Edits to a minibinder against orotidine-5'-phosphate decarboxylase

This site on an actinomycete orotidine-5'-phosphate decarboxylase presents strand backbone and nonpolar side chains bordered by charged groups. A binder must cover the nonpolar surface while replacing the hydrogen bonds that polar atoms lose with water. All structures and binding outcomes here are computational estimates, and none has been measured.

Target sequence: MSIIVALDFDNRQAADDIVEKLGDACGFYKVGLELLTAVGPEVIRELIGAGKEVFLDLKLFEIPTSVAHAVRAAGALGVTMVTVHAMAGATIMEAAVEAAKDYPGLKIAALTVVTSLTDADLAQVGVRSSVESQVVRLAQLAEKAGCPAMVASPREIHLLRTVINKKP

Starting binder, 75 residues: MKKKEVYIYLLEEDEDEDGPPIIPPIDLEDLKQSVVEIEVDDSVSDEEAMEILIDKLLKTVKEYNKIIEELKKRQ

Here is the predicted structure of the unmutated complex.
């Protein structure tokens, strides 16, 4: 079990200050779209060069070839994990998993429903099920597509363990 | 009032059916906090607010590390 600290800032100084202050207390950091788009990928290289693991939270939702190329780029950086939307479907998740095979230290993590969404938000885009039902459906799809990891909130963990541990 | 926050994730490295997921290994109420946040008066500079946040983050991370060690403790 490991702690991951999210570097969700739009400037390099904030990220650097956290990493310096935490020192050996934290060896695993999340780099998301906010930091990456503001300062570019060098922050990732520096974290990895300092012996830190990186969770690259891209939440990929693209056509399969683009996802595969993004996963390979993440692997070349040396990150430990990259996210893909389970909502993108099995073909896209399978493309991510296949691309990751060339990088043994890289795992694809699927996310299901962004935690701020409600049943009503899902209904707006044509999903008639509850958030809970959608989380289960997408988690099962991600498992079938071969994703070795999932992102879940504390509330969702109990639900996912119950469904995944089901027997025929 | 202004707020600053940092999210914390827990990675479980078991051989669950979905591999080593980023899932808090749910313990009691004290591990349910996934965000470290502060709220400060608008007169506090951004630099000082960040310093306060980072100090709180360090304390929280050290406390989580202790809890994780307890959960791993041998018999």
């Amino acid at each position: 079990m490991s702690i991951i600290v999210a570097l969700d800032f739009d400037n390099r100084q904030a990220a650097d200050d956290i990493v310096e202050k935490l020192g050996d207390a934290c060896g695993f950091y999340k780099v998301g779209l906010e930091l990456l788009t503001a300062v570019g990928p060098e922050v990732i290289r520096e974290l990895i060069g300092a012996g830190k693991e990186v969770f690259l939270d891209l939440k990929l939702f693209e056509i399969p070839t683009s996802v595969a190329h993004a996963v390979r780029a993440a692997g070349a950086l040396g990150v430990t994990m990259v996210t893909v939307h389970a909502m993108a479907g099995a073909t896209i998740m399978e493309a991510a998993v296949e691309a990751a095979k060339d990088y043994p230290g890289l795992k694809i993590a699927a996310l299901t429903v962004v935690t701020s969404l409600t049943d009503a938000d899902l209904a707006q885009v044509g999903v008639r099920s509850s958030v809970e039902s959608q989380v289960v459906r997408l988690a099962q799809l991600a498992e079938k597509a071969g994703c070795p990891a999932m992102v879940a909130s504390p509330r969702e963990i109990h639900l996912l363990r119950t469904v995944i541990n089901k027997k025929p | 009032m202004k707020k600053k926050e940092v999210y914390i994730y827990l990675l479980e490295e078991d051989e669950d059916e979905d591999g080593p997921p980023i899932i808090p290994p749910i313990d009691l109420e004290d591990l349910k906090q996934s965000v470290v946040e502060i709220e400060v008066d608008d007169s506090v500079s951004d630099e000082e607010a960040m310093e306060i946040l980072i100090d709180k983050l360090l304390k929280t991370v050290k406390e989580y590390n202790k809890i994780i060690e307890e959960l791993k403790k041998r018999q």

The binder begins with its first strand paired to the target's first strand, a second strand nearby, and a helix lying across target residues 14 to 25. Edits always refer to the binder.

1. The first design makes I8V and L11F in the first strand. I8 grazes target I3 and I4, while L11 pairs with the backbone of target S2 and rests on I4, F28 and M81. The edits are predicted to increase affinity, and both enter the current lead. V8 remains peripheral, whereas F11 keeps the old contacts and adds target K107, so the ring may fill this surface better.

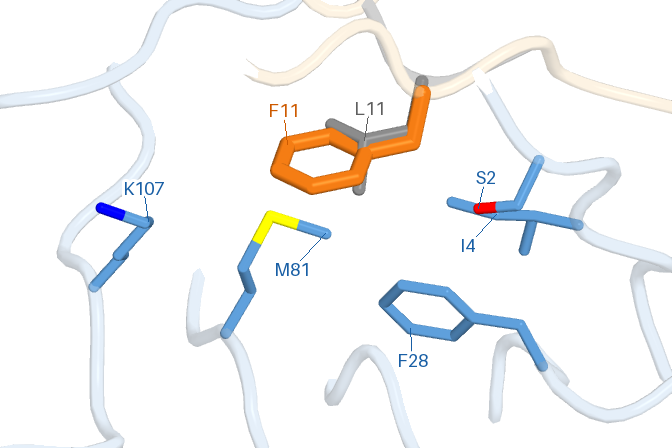
L11F beside target S2, I4, F28, M81 and K107, with the old side chain gray, the new orange and the target blue. Here and below, any dashes link polar atoms that lie close in one sampled model; a bond that most other predictions lack is treated as absent in the text.

2. I54R and V61N alter the helix, where I54 lies against target D17, I18 and K21, and V61 against A25. The pair is a heavy predicted loss and is discarded. No reliable pose emerges, plausibly because polar groups are costly to bury on this face.

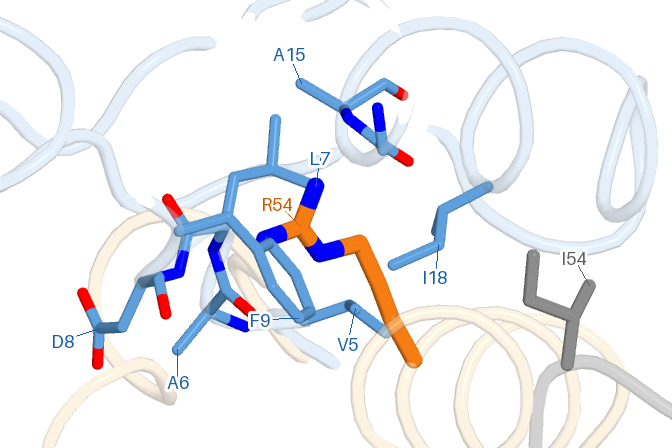
I54R laid onto the earlier pose, near target F9, A14 and I18.

3. V8I restores isoleucine where valine skims target I3 and I4, and P25M replaces a second-strand proline without a steady contact. Predicted binding is essentially unchanged, and the current lead stands. I8 meets target I3, and M25 hydrogen-bonds to the backbone of A152, but these additions bring no evident advantage.

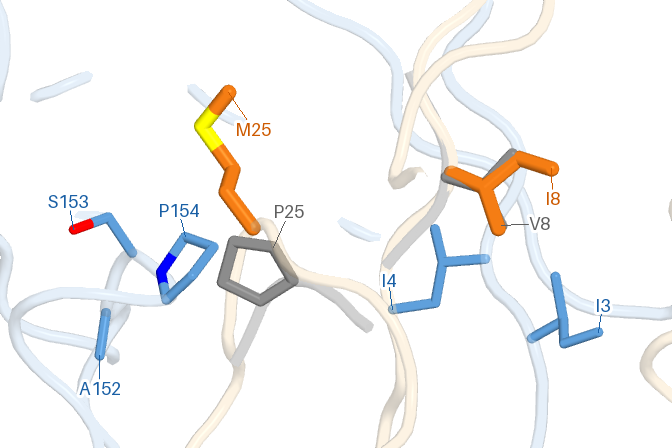
V8I and P25M with target I3, I4, A152, S153 and P154.

4. E5A and D18N remove two acids, one just reaching target F9 and the other, in a loop, touching K167. With them in place, the target is predicted to be engaged less well than by the current lead. Both contacts persist and binder P20 and I26 gain packing, so contacts do not explain the decline. The loss of a negative charge beside the lysine is one possible cause.

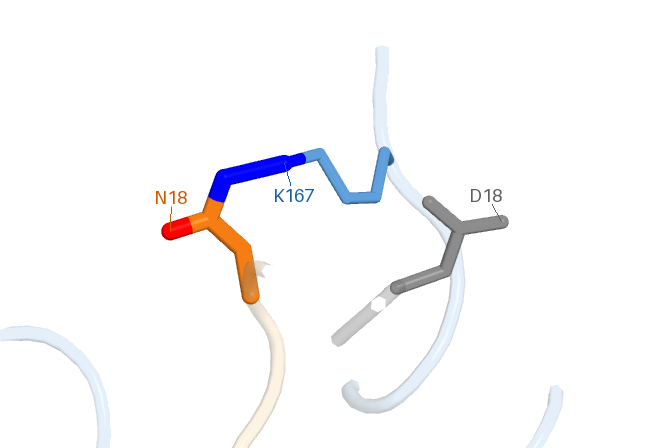
D18N beside target K167, with the old binder laid onto the new pose.

5. M50V and L57F change helix residues that cover target F9 and A14, and V5, I18 and L22, respectively. The binder is expected to grip far more loosely, and neither edit is kept. Its placement becomes uncertain; valine may fall short of its partners, or the ring may crowd them.

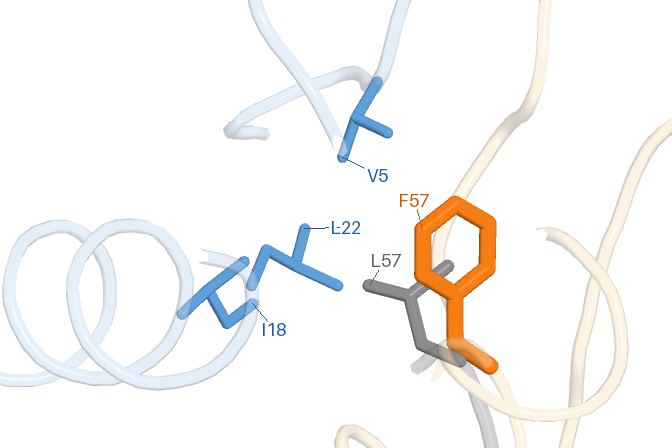
L57F among target V5, I18 and L22.

6. L10V shortens a residue touching target M1, and P21F replaces a second-strand proline with no persistent partner. Modelled affinity stays about level, leaving the current lead in place. V10 retains its contact, while F21 lies on target K107, P148 and A149 and hydrogen-bonds to the backbone of P148 and M150. Why this yields no gain is unclear.

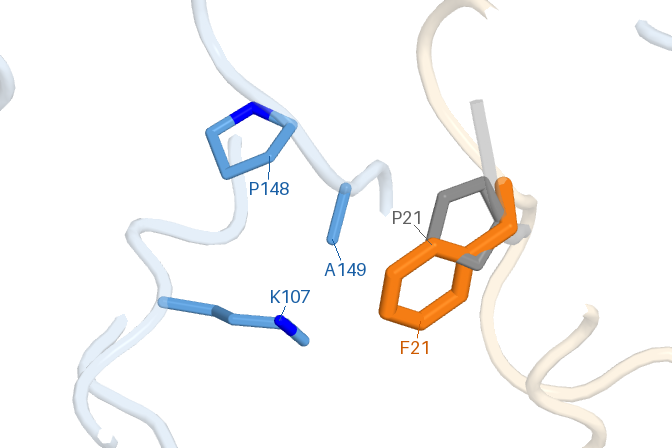
P21F with target K107, P148 and A149.

7. D27L changes a loop residue that has no steady partner, and L58I a helix residue resting on target K21 and L22. The prediction counts against the pair, which is dropped. L27 reaches target P154 and I58 keeps both neighbours, but binder D55 loses its salt bridge to target K21. That loss may outweigh the added packing.

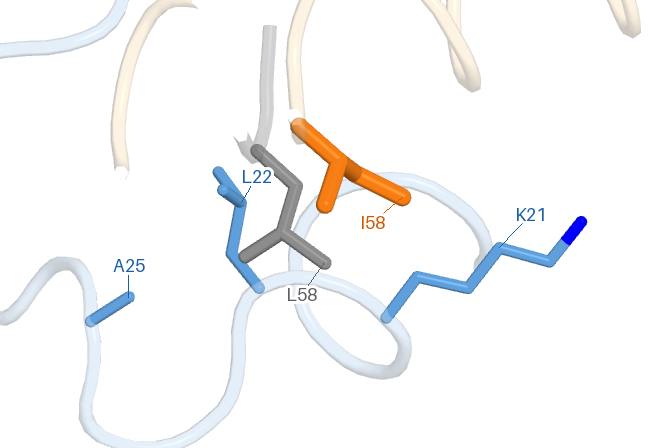
L58I beside target K21, L22 and A25.

8. I22V trims a second-strand residue lacking stable contact, and V61W enlarges the helix residue facing target A25. The pair is predicted to give much weaker binding, so the current lead remains. No dependable pose is found. Given the earlier setback involving V61N, position 61 may need a side chain both small and nonpolar.

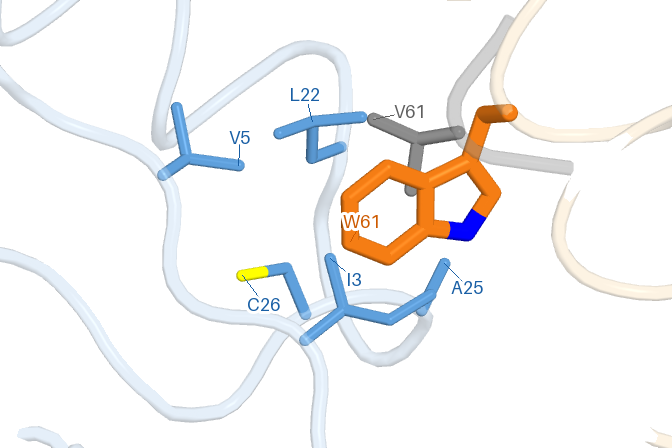
V61W with target I3, V5, L22, A25 and C26.

9. E15M replaces a first-strand residue without a regular partner, and L57W the leucine seated on target V5, I18 and L22. Predicted engagement is far poorer than for the current lead, and the edits are set aside. The complex has no well-defined arrangement, consistent with an aromatic ring overfilling position 57.

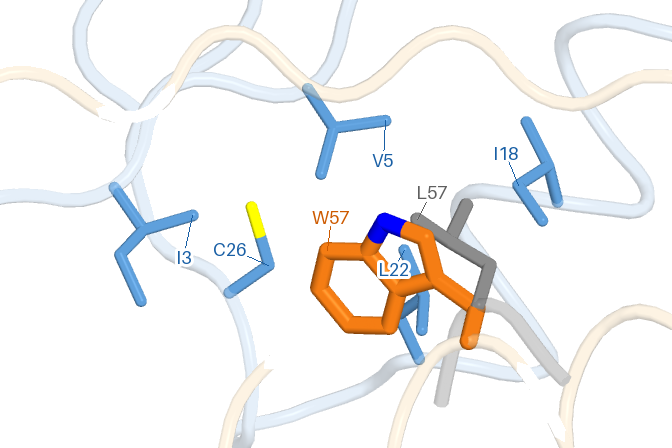
L57W among target I3, V5, I18, L22 and C26.

10. Y9N removes a tyrosine that pairs with the backbone of target I4 and leans on K30, while P24A replaces a proline that now has no steady contact. The binder is expected to hold more tightly, and this becomes the current lead. The pose shifts: N9 takes over binder Y7's backbone bond to target A6, F11 loses target S2 and I4, and A24 meets target I157. Binder V8 and L10 gain packing on target F9 and V5, respectively. The first strand appears to have slipped into a better register, though either edit could be responsible.

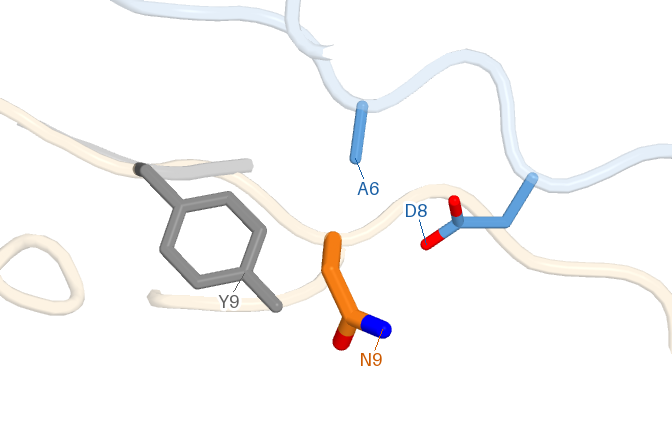
Y9N near target A6 and D8, with the old binder laid onto the new pose.

11. I22E and Y64F follow. In the new pose I22 covers target I157, L160 and R161, while Y64 lies on S2 and I3. Computed affinity falls sharply, and neither edit survives. No credible pose remains. Both substitutions tried at position 22 reduce its nonpolar surface, which may matter, although loss of the tyrosine hydroxyl could also contribute here.

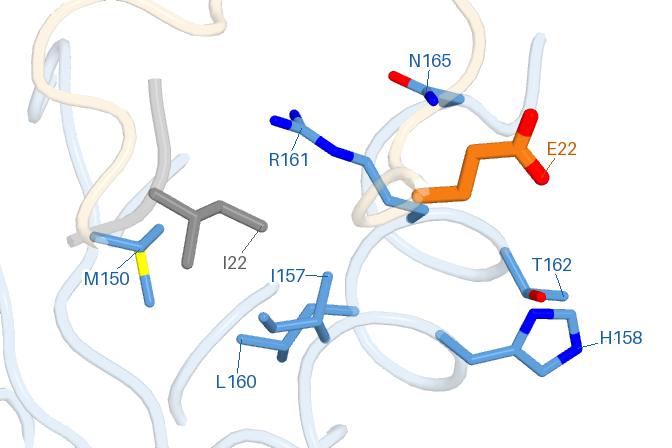
I22E laid onto the earlier pose, near target I157, L160 and R161.

12. I54Y and V61W put rings where I54 meets target D17, I18 and K21, and V61 meets I3, L22 and A25. This is a severe predicted setback, and the current lead is retained. The binder finds no settled position, suggesting that the helix sits too close to the target for such bulk.

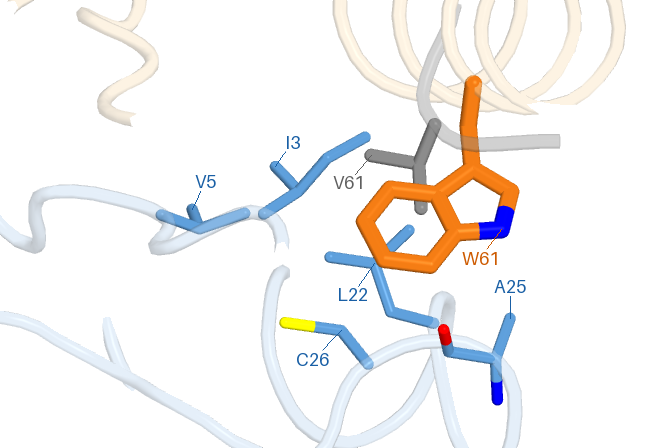
V61W with target I3, V5, L22, A25 and C26.

13. D27M replaces an aspartate now touching target P154, and L57F again changes the leucine on V5, I18 and L22. The computed result is much worse binding, so both are dropped. The pose is unresolved, as with every aromatic tried at position 57, pointing to crowding there although no design isolates it.

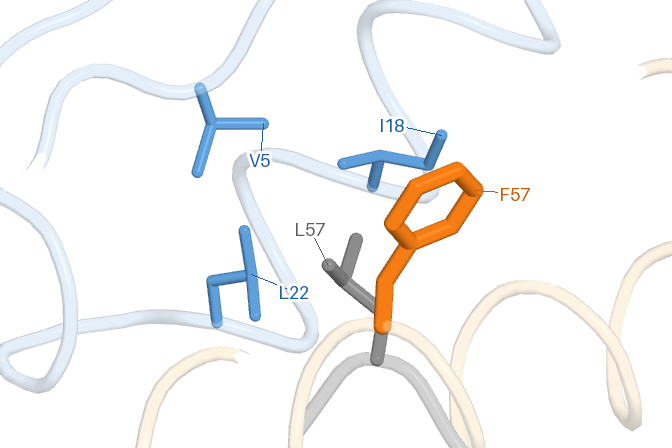
L57F among target V5, I18 and L22.

14. E12A shortens a residue brushing target M1 and S2, and N65H replaces a helix residue hydrogen-bonded to the backbone of A25. The target is predicted to be engaged about as well as before, and the current lead stays. A12 touches target M1, and H65 keeps the hydrogen bond while adding I3. Packing lost by binder L10 and V61 may offset these gains.

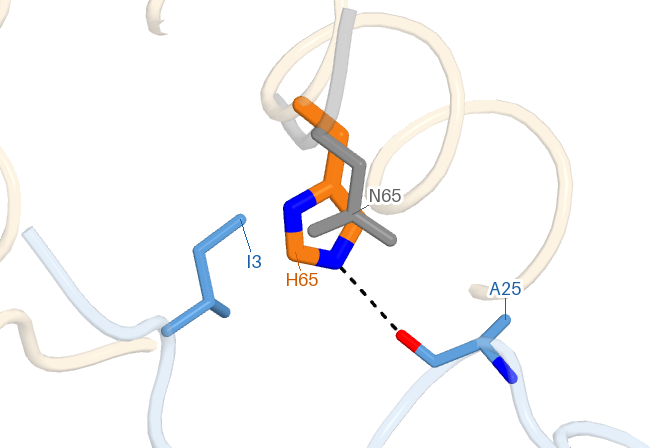
N65H beside target I3 and A25.

15. P20F replaces a second-strand proline that touches target I164 and bonds through its backbone to R161, while I26A shortens a loop residue on I3. A tighter grip is expected, and both edits join the current lead. F20 keeps those contacts and spreads over target P148, A149 and M150, while A26 largely withdraws. Binder P21 also gains target M81 and K107, and F11 regains I4. Fuller burial of this nonpolar patch plausibly drives the improvement.

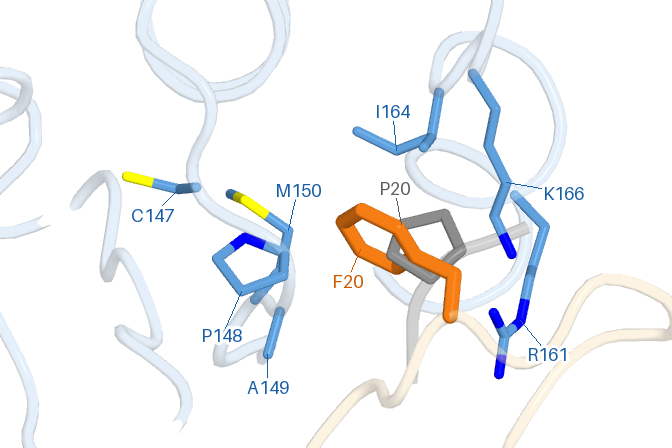
P20F with target P148, A149, M150, R161 and I164.

16. E12L replaces a glutamate only lightly touching target S2, I3 and I157, and E47K reverses a helix charge with no steady contact. Affinity is predicted to rise, and both are kept. L12 settles on target M1 and I3, and binder D16 gains a hydrogen bond to target N165. Leucine probably suits its nonpolar neighbours better, though K47, still without a partner, could act at a distance.

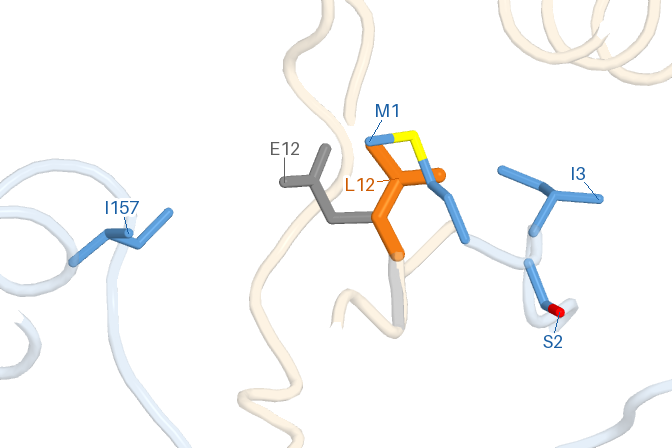
E12L with target M1, S2, I3 and I157.

This last design is the best overall, with a confidently modelled interface and far better predicted binding than the start. It carries I8V, Y9N, L11F, E12L, P20F, P24A, I26A and E47K.

Final binder: MKKKEVYVNLFLEDEDEDGFPIIAPADLEDLKQSVVEIEVDDSVSDKEAMEILIDKLLKTVKEYNKIIEELKKRQ

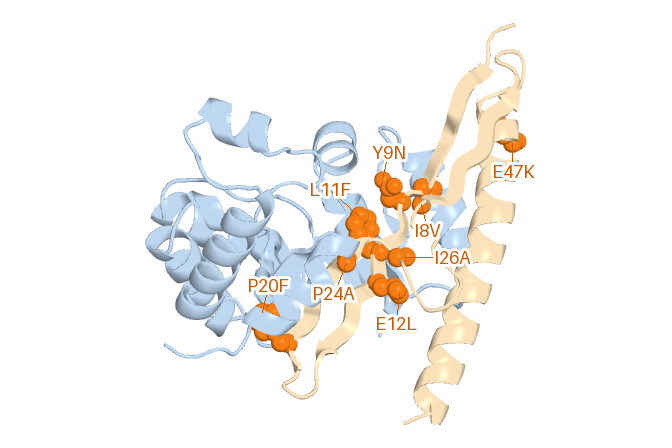
The final complex, with the target pale blue, the binder pale orange and changed side chains as orange spheres.

The predictions favor a binder that pairs with two target strands: N9, F11 and E13 with target A6, I4 and S2, and P21 and I23 with target M150 and A152. They favor nonpolar side chains around these bonds, notably F11 on target I4, A6 and K30, L12 on target M1 and I3, F20 on target P148 to M150, and isoleucine at binder position 22.

On the binder's helix, they favor keeping aliphatic M50, I54, L57, L58 and V61, with salt bridges at the interface margins from D55 to target K21 and D16 to target R161. They argue against aromatics at binder positions 54, 57 and 61, and polar replacements at 22, 54 and 61. Because every edit came with a partner, these preferences remain inferences, and added contacts alone do not ensure better predicted binding.